Editing a nanobody against a DUF2283 protein

The target was a DUF2283 domain-containing protein from Thermosediminibacteraceae.

Target sequence: MICTKVRIPKEALAYDYDRKYDILNIFIDKPDPATSEEIYYGVYIFIDELADTIIGASILDYSKRDKEFLKKILPFEVDFDYVDSKIIN

Starting nanobody, numbered sequentially like the target: QVQLVESGGGSAQPGGSLRLSCAVSGSISNILAMGWFRQAPGKQRELVARIASASGYINYADSVKGRFTISRDNGWNTVYLQSNSLKPEDSAVYYCNVRRYSVSNLPLSRYWGQGTQVTVSS

Co-folded model of the target and the binder:
């Protein structure tokens, strides 16, 4: 009954994975991040402070993260199986 | 439609302690974080401590690490700031803050209390 997650169309999410540093960046549309807020060790929400809007997330040490835990703490839905399928190299 | 009421402020001597409380009422769903900010005269409002709702992760300003402890009750109806080893530079108006997000378009809302004065004698 209580919805605590924002559902964003998958095509509105953009992903950038830096293999060298193991960082997954997630962007909603094509925003320029203004600030970041750490919501867990190495997990950040990108915030546009002028529009007061969540515009993405950054996840350090992405390959080491428990994806069920990430789903719990992020304020918007992410399909991590889809993400992994797109960043396989 | 969130209301925040701070209490527990007052005067302290250097090295003393105060426990600040923030009663949270109204709609408390979709909380991203709760925390404490402070503002001294002529200065900008600064973060003191913040706790992320979903993870329980806590951020402290460097100036208060080891001296201040943020906590909350299980229902997120009350947020506390235990302020130990107080210094004159801790004197400020302390504000409770809640940051919520909307499920419809990711706008954030910030809610502030009216503030509670903390004065540490020099």
């Amino acid at each position: 009954m209580i919805c605590t997650k924002v559902r964003i169309p998958k095509e509105a999410l953009a992903y950038d994975y830096d293999r060298k540093y193991d960082i997954l960046n997630i962007f909603i549309d094509k925003p320029d991040p203004a600030t970041s807020e750490e919501i867990y060790y190495g997990v950040y929400i990108f915030i546009d402070e002028l529009a007061d809007t969540i515009i993405g997330a950054s996840i350090l040490d992405y390959s080491k993260r428990d994806k069920e835990f990430l789903k719990k703490i992020l304020p918007f839905e992410v399909d991590f199986d889809y993400v992994d399928s797109k960043i396989i190299n | 439609q969130v209301q925040l009421v701070e209490s527990g402020g007052g005067s302290a001597q250097p090295g003393g302690s105060l426990r600040l409380s923030c009663a949270v009422s109204g709609s408390i769903s979709n909380i991203l974080a709760m925390g404490w900010f402070r503002q001294a005269p002529g200065k900008q409002r600064e973060l003191v401590a913040r706790i992320a709702s979903a993870s329980g992760y806590i951020n402290y300003a460097d100036s208060v690490k080891g001296r201040f402890t943020i906590s909350r009750d299980n229902g997120w109806n009350t947020v506390y700031l235990q302020s130990n080893s107080l210094k004159p530079e801790d004197s400020a108006v302390y504000y409770c803050n809640v940051r919520r997000y909307s499920v419809s378009n990711l706008p954030l809302s910030r809610y502030w209390g009216q503030g509670t004065q903390v004065t540490v004698s020099s």

All structures were computed, and the outcomes reflect how those modelled interfaces were rated, with nothing measured in the lab.

The first variant carried S29V in CDR1, and the predicted effect was positive. The starting nanobody had no reliable placement on the target, whereas this one settled into a pose with its Val29 grazing the target's Ile2. A small hydrophobic side chain may suit that neighbor better than serine's hydroxyl, though so light a contact hardly explains the whole change. This variant became the current lead.

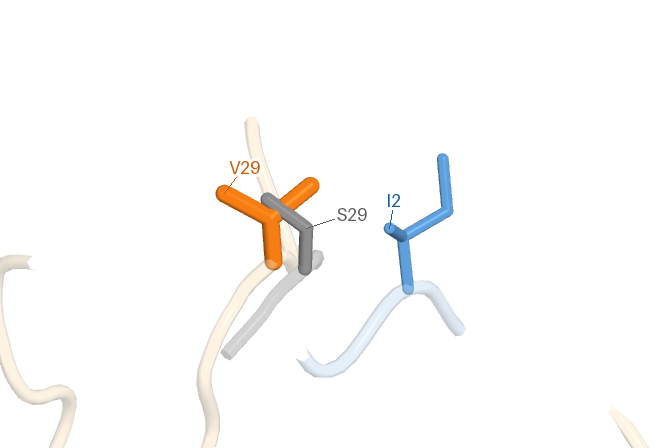
S29V beside the target's Ile2, with the old side chain in gray, the new one in orange and target residues in blue. These views use one predicted model apiece and draw its polar contacts as dashes; the description keeps to bonds found in a majority of the models.

At the same position, V29F came out behind in the prediction. Valine had just reached the target's Ile2, and with phenylalanine the complex could no longer be modelled with confidence. Hydrophobicity alone was evidently not enough, and the ring may have been too bulky. Val29 stayed.

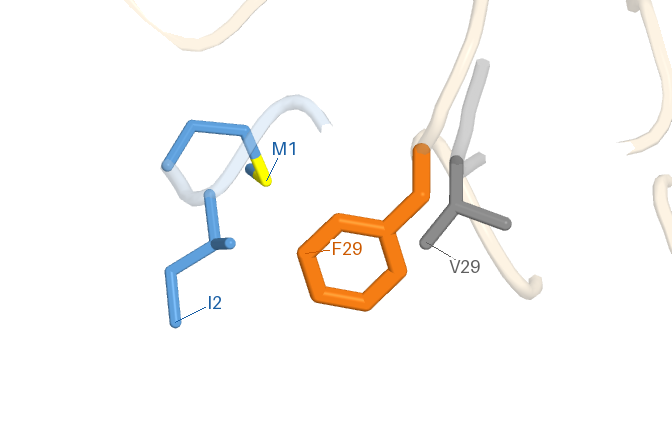
V29F with the target's Met1 and Ile2.

L108Y, in CDR3, was predicted to be harmful. The nanobody's Leu108 had rested against the target's Ile47, Asp52, Thr53 and Ile54, with a hydrogen bond between its backbone and that of Asp52. Tyrosine left the pose uncertain and was dropped. Its longer, polar-tipped side chain perhaps could not fit while the backbones stayed paired.

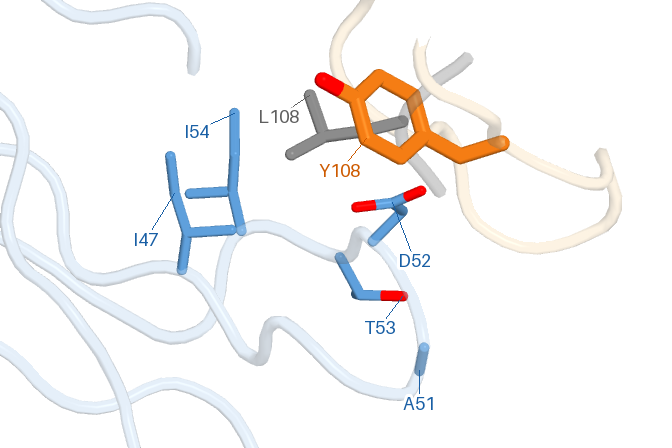
L108Y among the target's Ile47, Ala51, Asp52, Thr53 and Ile54.

Back in CDR1, I28F had a negative predicted effect. The nanobody's Ile28 had only brushed the target's Met1, and the larger aromatic replacement yielded no dependable pose. That faint contact says little about why, and isoleucine was retained.

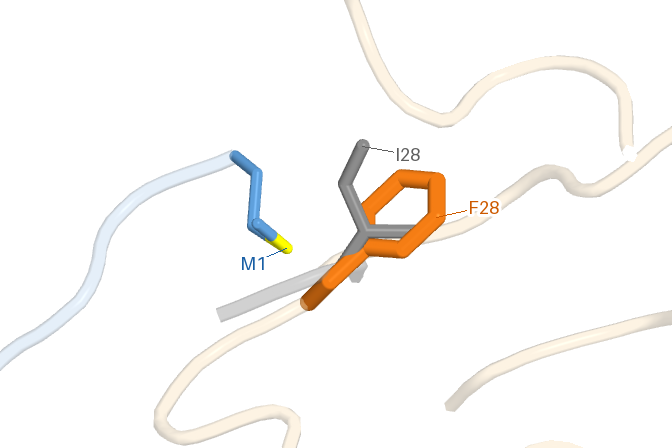
I28F next to the target's Met1.

I31L also came out behind in the prediction. Ile31 of CDR1 had lain against the target's Met1, but the leucine variant had no convincing placement. The two side chains are equal in size and differ in where they branch, so shape probably mattered, either against Met1 or within the loop. The current lead was unchanged.

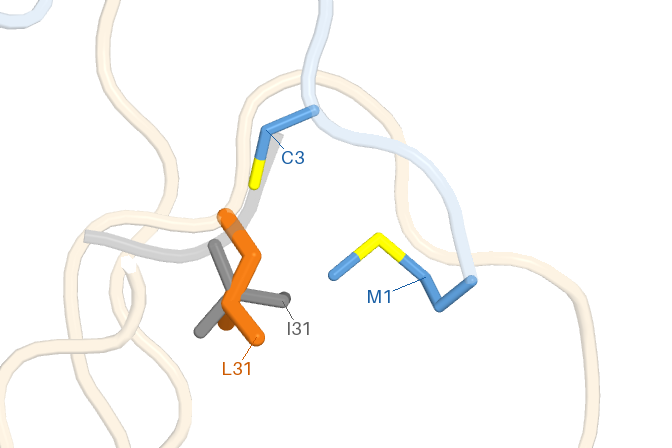
I31L with the target's Met1 and Cys3.

For A33P, at the end of CDR1, the predicted effect was strongly negative. The nanobody's Ala33 had made only glancing contact with the target's Glu37, yet proline left the docking unresolved. Proline restricts the backbone and removes its amide hydrogen, so it may have disturbed the structure supporting the loop. The edit was discarded.

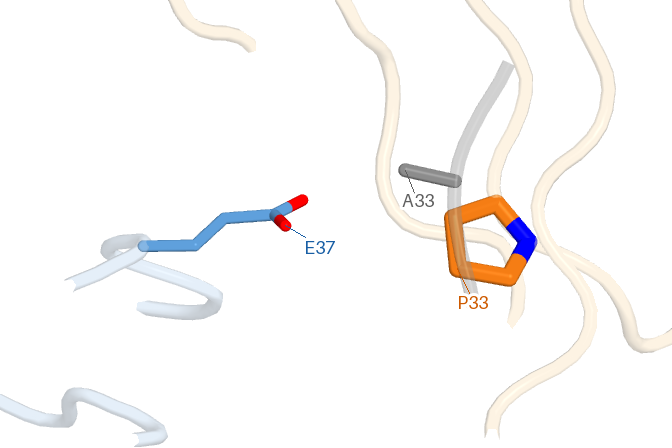
A33P near the target's Glu37.

S104P, in CDR3, was predicted to be helpful. Serine had made no consistent contact, while proline lightly touched the target's Val6 and Ile8. Elsewhere, the nanobody's Ile28 now packed against the target's Met1, and its Leu32 against Ile45. In exchange, its Arg99 lost a salt bridge to the target's Asp52, its Leu106 came away from Ile8, and its Leu108 stopped packing against Thr53. Proline may have stiffened the loop in a shape that seated the whole nanobody better. This became the current lead.

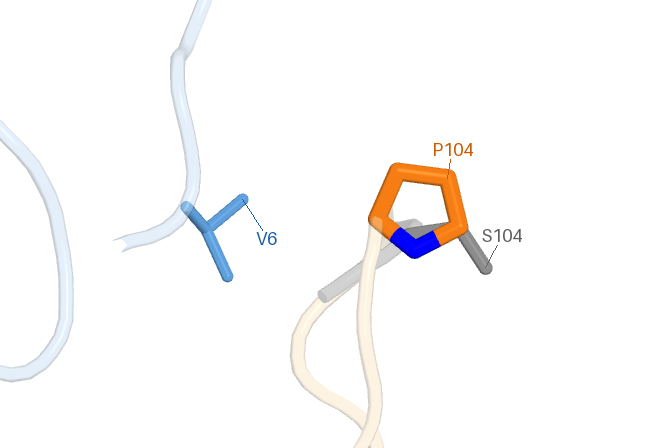
S104P beside the target's Val6.

With R99F, also in CDR3, the predicted effect was negative. The nanobody's arginine had formed a salt bridge with the target's Glu37, and phenylalanine traded it for packing against the target's Ile47. The charge pair appeared to be worth more than the new hydrophobic contact, and Arg99 was kept.

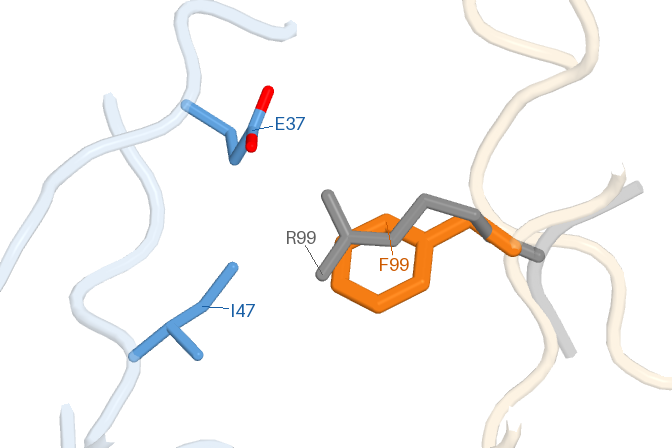
R99F with the target's Glu37 and Ile47.

R50V, in CDR2, was predicted to be harmful. The nanobody's Arg50 had both lain along the target's Glu37 and formed a salt bridge with it, whereas the short, neutral valine made no lasting contact. The packing of the nanobody's Ile28 and Leu32 against the target's Met1 and Ile45 disappeared too, suggesting that this arginine helped position the wider interface. It stayed in place.

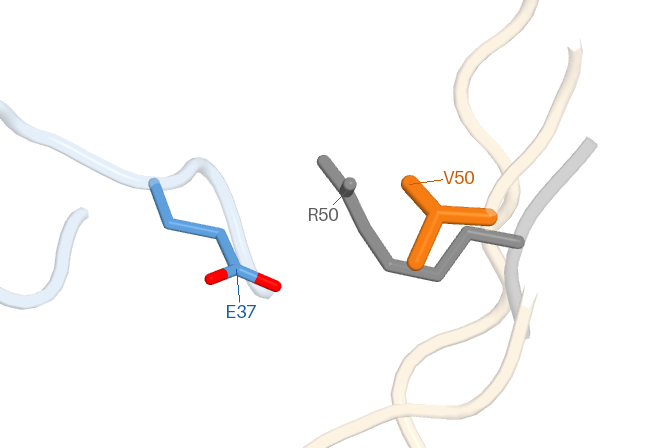
R50V opposite the target's Glu37.

Y101K, in CDR3, came out far behind in the prediction. The nanobody's tyrosine had hydrogen-bonded to the backbone of the target's Thr4 and stacked against its Pro75. With lysine there was no trustworthy pose. A flexible, charged chain was probably a poor substitute for a ring that offered both a flat packing surface and a well-placed hydroxyl. Tyr101 remained.

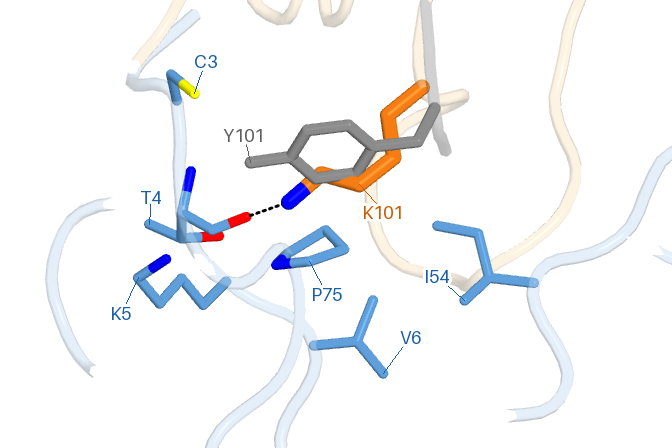
Y101K amid target residues including Thr4, Val6, Ile54 and Pro75.

The predicted effect of L106H, further along CDR3, was strongly negative. The nanobody's Leu106 had nestled among the target's Val6, Ile54 and Phe76, while its backbone hydrogen-bonded to that of Ile54. The histidine variant could not be placed reliably and was set aside. A flat, polar ring likely matched this oily patch poorly in both shape and chemistry.

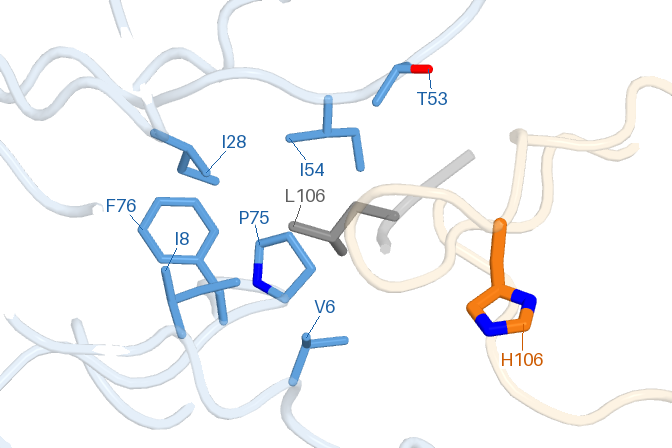
L106H laid onto the earlier design's pose, with target residues including Val6, Ile54 and Phe76.

P104D was predicted to be harmful. The nanobody's proline had skimmed the target's Val6 and Ile8, while aspartate, like the original serine, held no contact. Nearby, the nanobody's Leu106 regained the target's Ile8 but lost Phe76. This fitted the idea that proline held the loop in a useful shape that neither polar residue maintained, and Pro104 was kept.

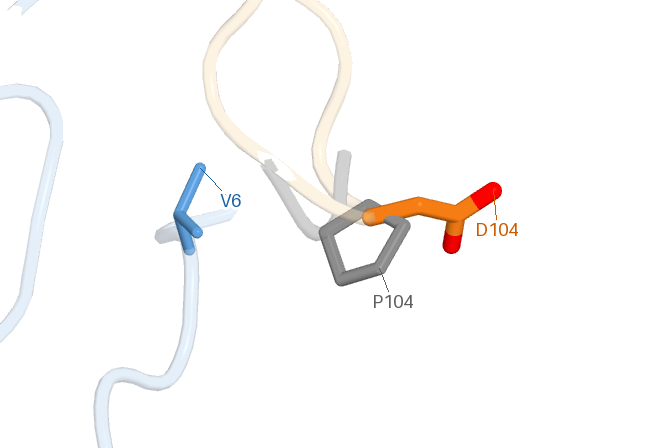
P104D near the target's Val6.

L106I came out far behind in the prediction. Leucine's packing with the target's Val6, Ile54 and Phe76 and its backbone bond to Ile54 gave way to an uncertain pose, even though isoleucine is just as large and hydrophobic. Taken with the histidine result, this suggested that the site needed leucine's particular shape, which branches further from the backbone. The current lead kept Leu106.

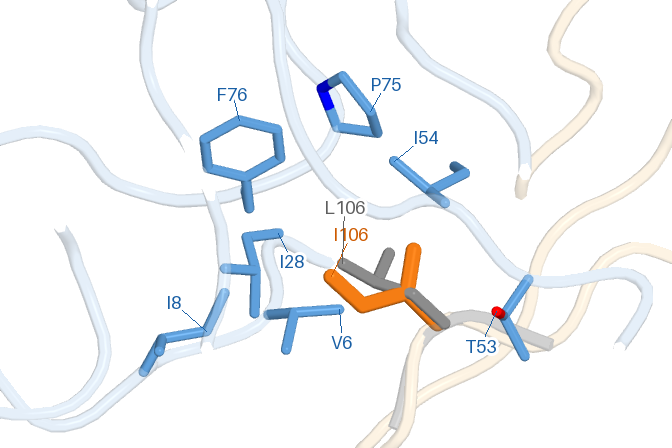
L106I with target residues including Val6, Ile8, Ile54 and Phe76.

P107E, the next position in CDR3, had a strongly positive predicted effect. Proline and glutamate alike only grazed the target's Asp52 and Thr53, and the visible gain lay in CDR2, where the nanobody's Tyr57 formed a hydrogen bond with the target's Glu38. The contacts did not explain so large an effect, especially with an acid placed near another acid. Removing proline may have relaxed the backbone between the nanobody's Leu106 and Leu108, both of which paired with the target's backbone. This variant became the current lead.

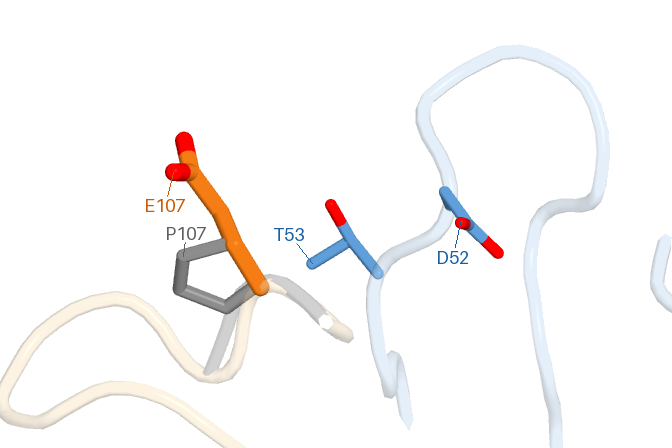
P107E alongside the target's Asp52 and Thr53.

R110L, near the end of CDR3, was predicted to be harmful. The nanobody's arginine had formed salt bridges with the target's Glu49 and Asp52, and leucine kept no regular contact with the target. This acidic spot seemed to call for a long, positively charged partner, so Arg110 was retained.

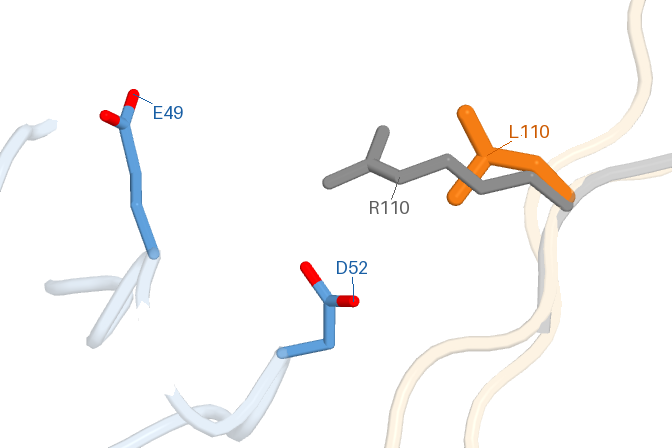
R110L facing the target's Glu49 and Asp52.

L108I was predicted to be harmless, coming out about level with the current lead. Like leucine, isoleucine packed against the target's Ile47, Asp52 and Ile54 and kept the backbone hydrogen bond to Asp52. The nanobody's Leu32 also picked up contact with the target's Ile54. The site apparently accepted either aliphatic shape, although it had not accommodated tyrosine. With no clear gain, the edit was not carried forward.

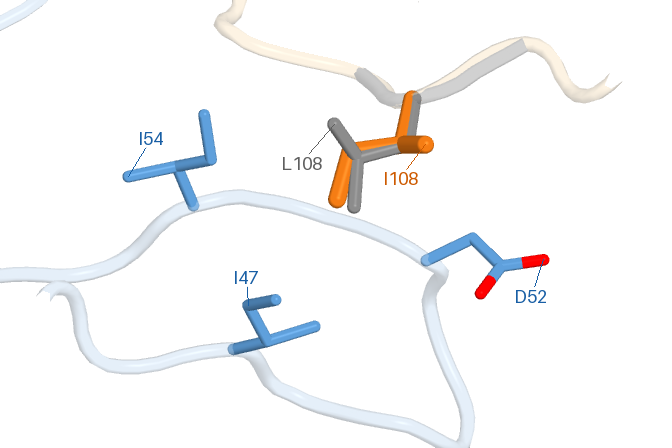
L108I with the target's Ile47, Asp52 and Ile54.

The best design overall was S29V/S104P/P107E, which came out far ahead of the starting nanobody in the prediction and had a confidently modelled interface.

Final sequence: QVQLVESGGGSAQPGGSLRLSCAVSGSIVNILAMGWFRQAPGKQRELVARIASASGYINYADSVKGRFTISRDNGWNTVYLQSNSLKPEDSAVYYCNVRRYSVPNLELSRYWGQGTQVTVSS

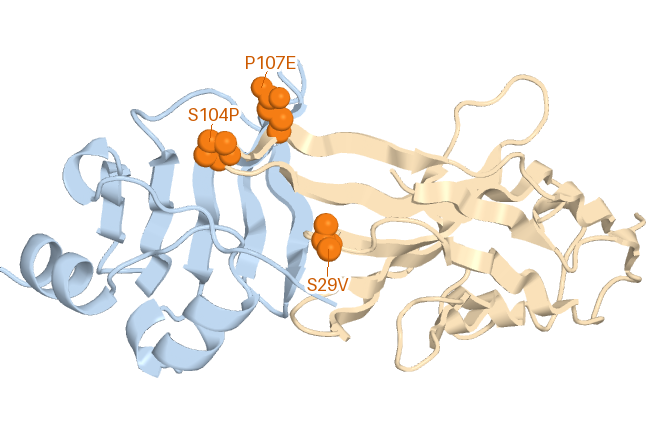
The final complex, with the target in pale blue, the nanobody in pale orange and the side chains that differ from the start as orange spheres.

For this target, the predictions favored a CDR3 that paired its backbone with the target's Asp52 and Ile54 and laid closely fitting side chains on the hydrophobic surface nearby. The nanobody did best with leucine at 106, against the target's Val6, Ile54, Pro75 and Phe76, and with leucine or isoleucine at 108, against Ile47 and Ile54. Tyrosine at 101 supplied both packing and a hydrogen bond to the target's Thr4 backbone. The target's acids were best met by arginines, at nanobody positions 50 and 99 for Glu37 and at 110 for Glu49 and Asp52.

Around the target's N-terminus, the models preferred modest aliphatic side chains in CDR1, namely Ile28, Val29 and Ile31. The nanobody's Asn30 hydrogen-bonded to the target's backbone at Ile2 and Thr4, and its Ser55, Tyr57 and Asn59 engaged the target's stretch from Glu38 to Tyr41, though none of those positions was varied.

The predictions argued against aromatic rings at nanobody positions 28, 29 and 108, hydrophobic replacements for the salt-bridging arginines, lysine at 101 and histidine at 106. Even swapping leucine and isoleucine was unfavorable at 31 and 106. Proline depended on its place: it was favored at 104, disfavored at 33, and much better replaced by glutamate at 107.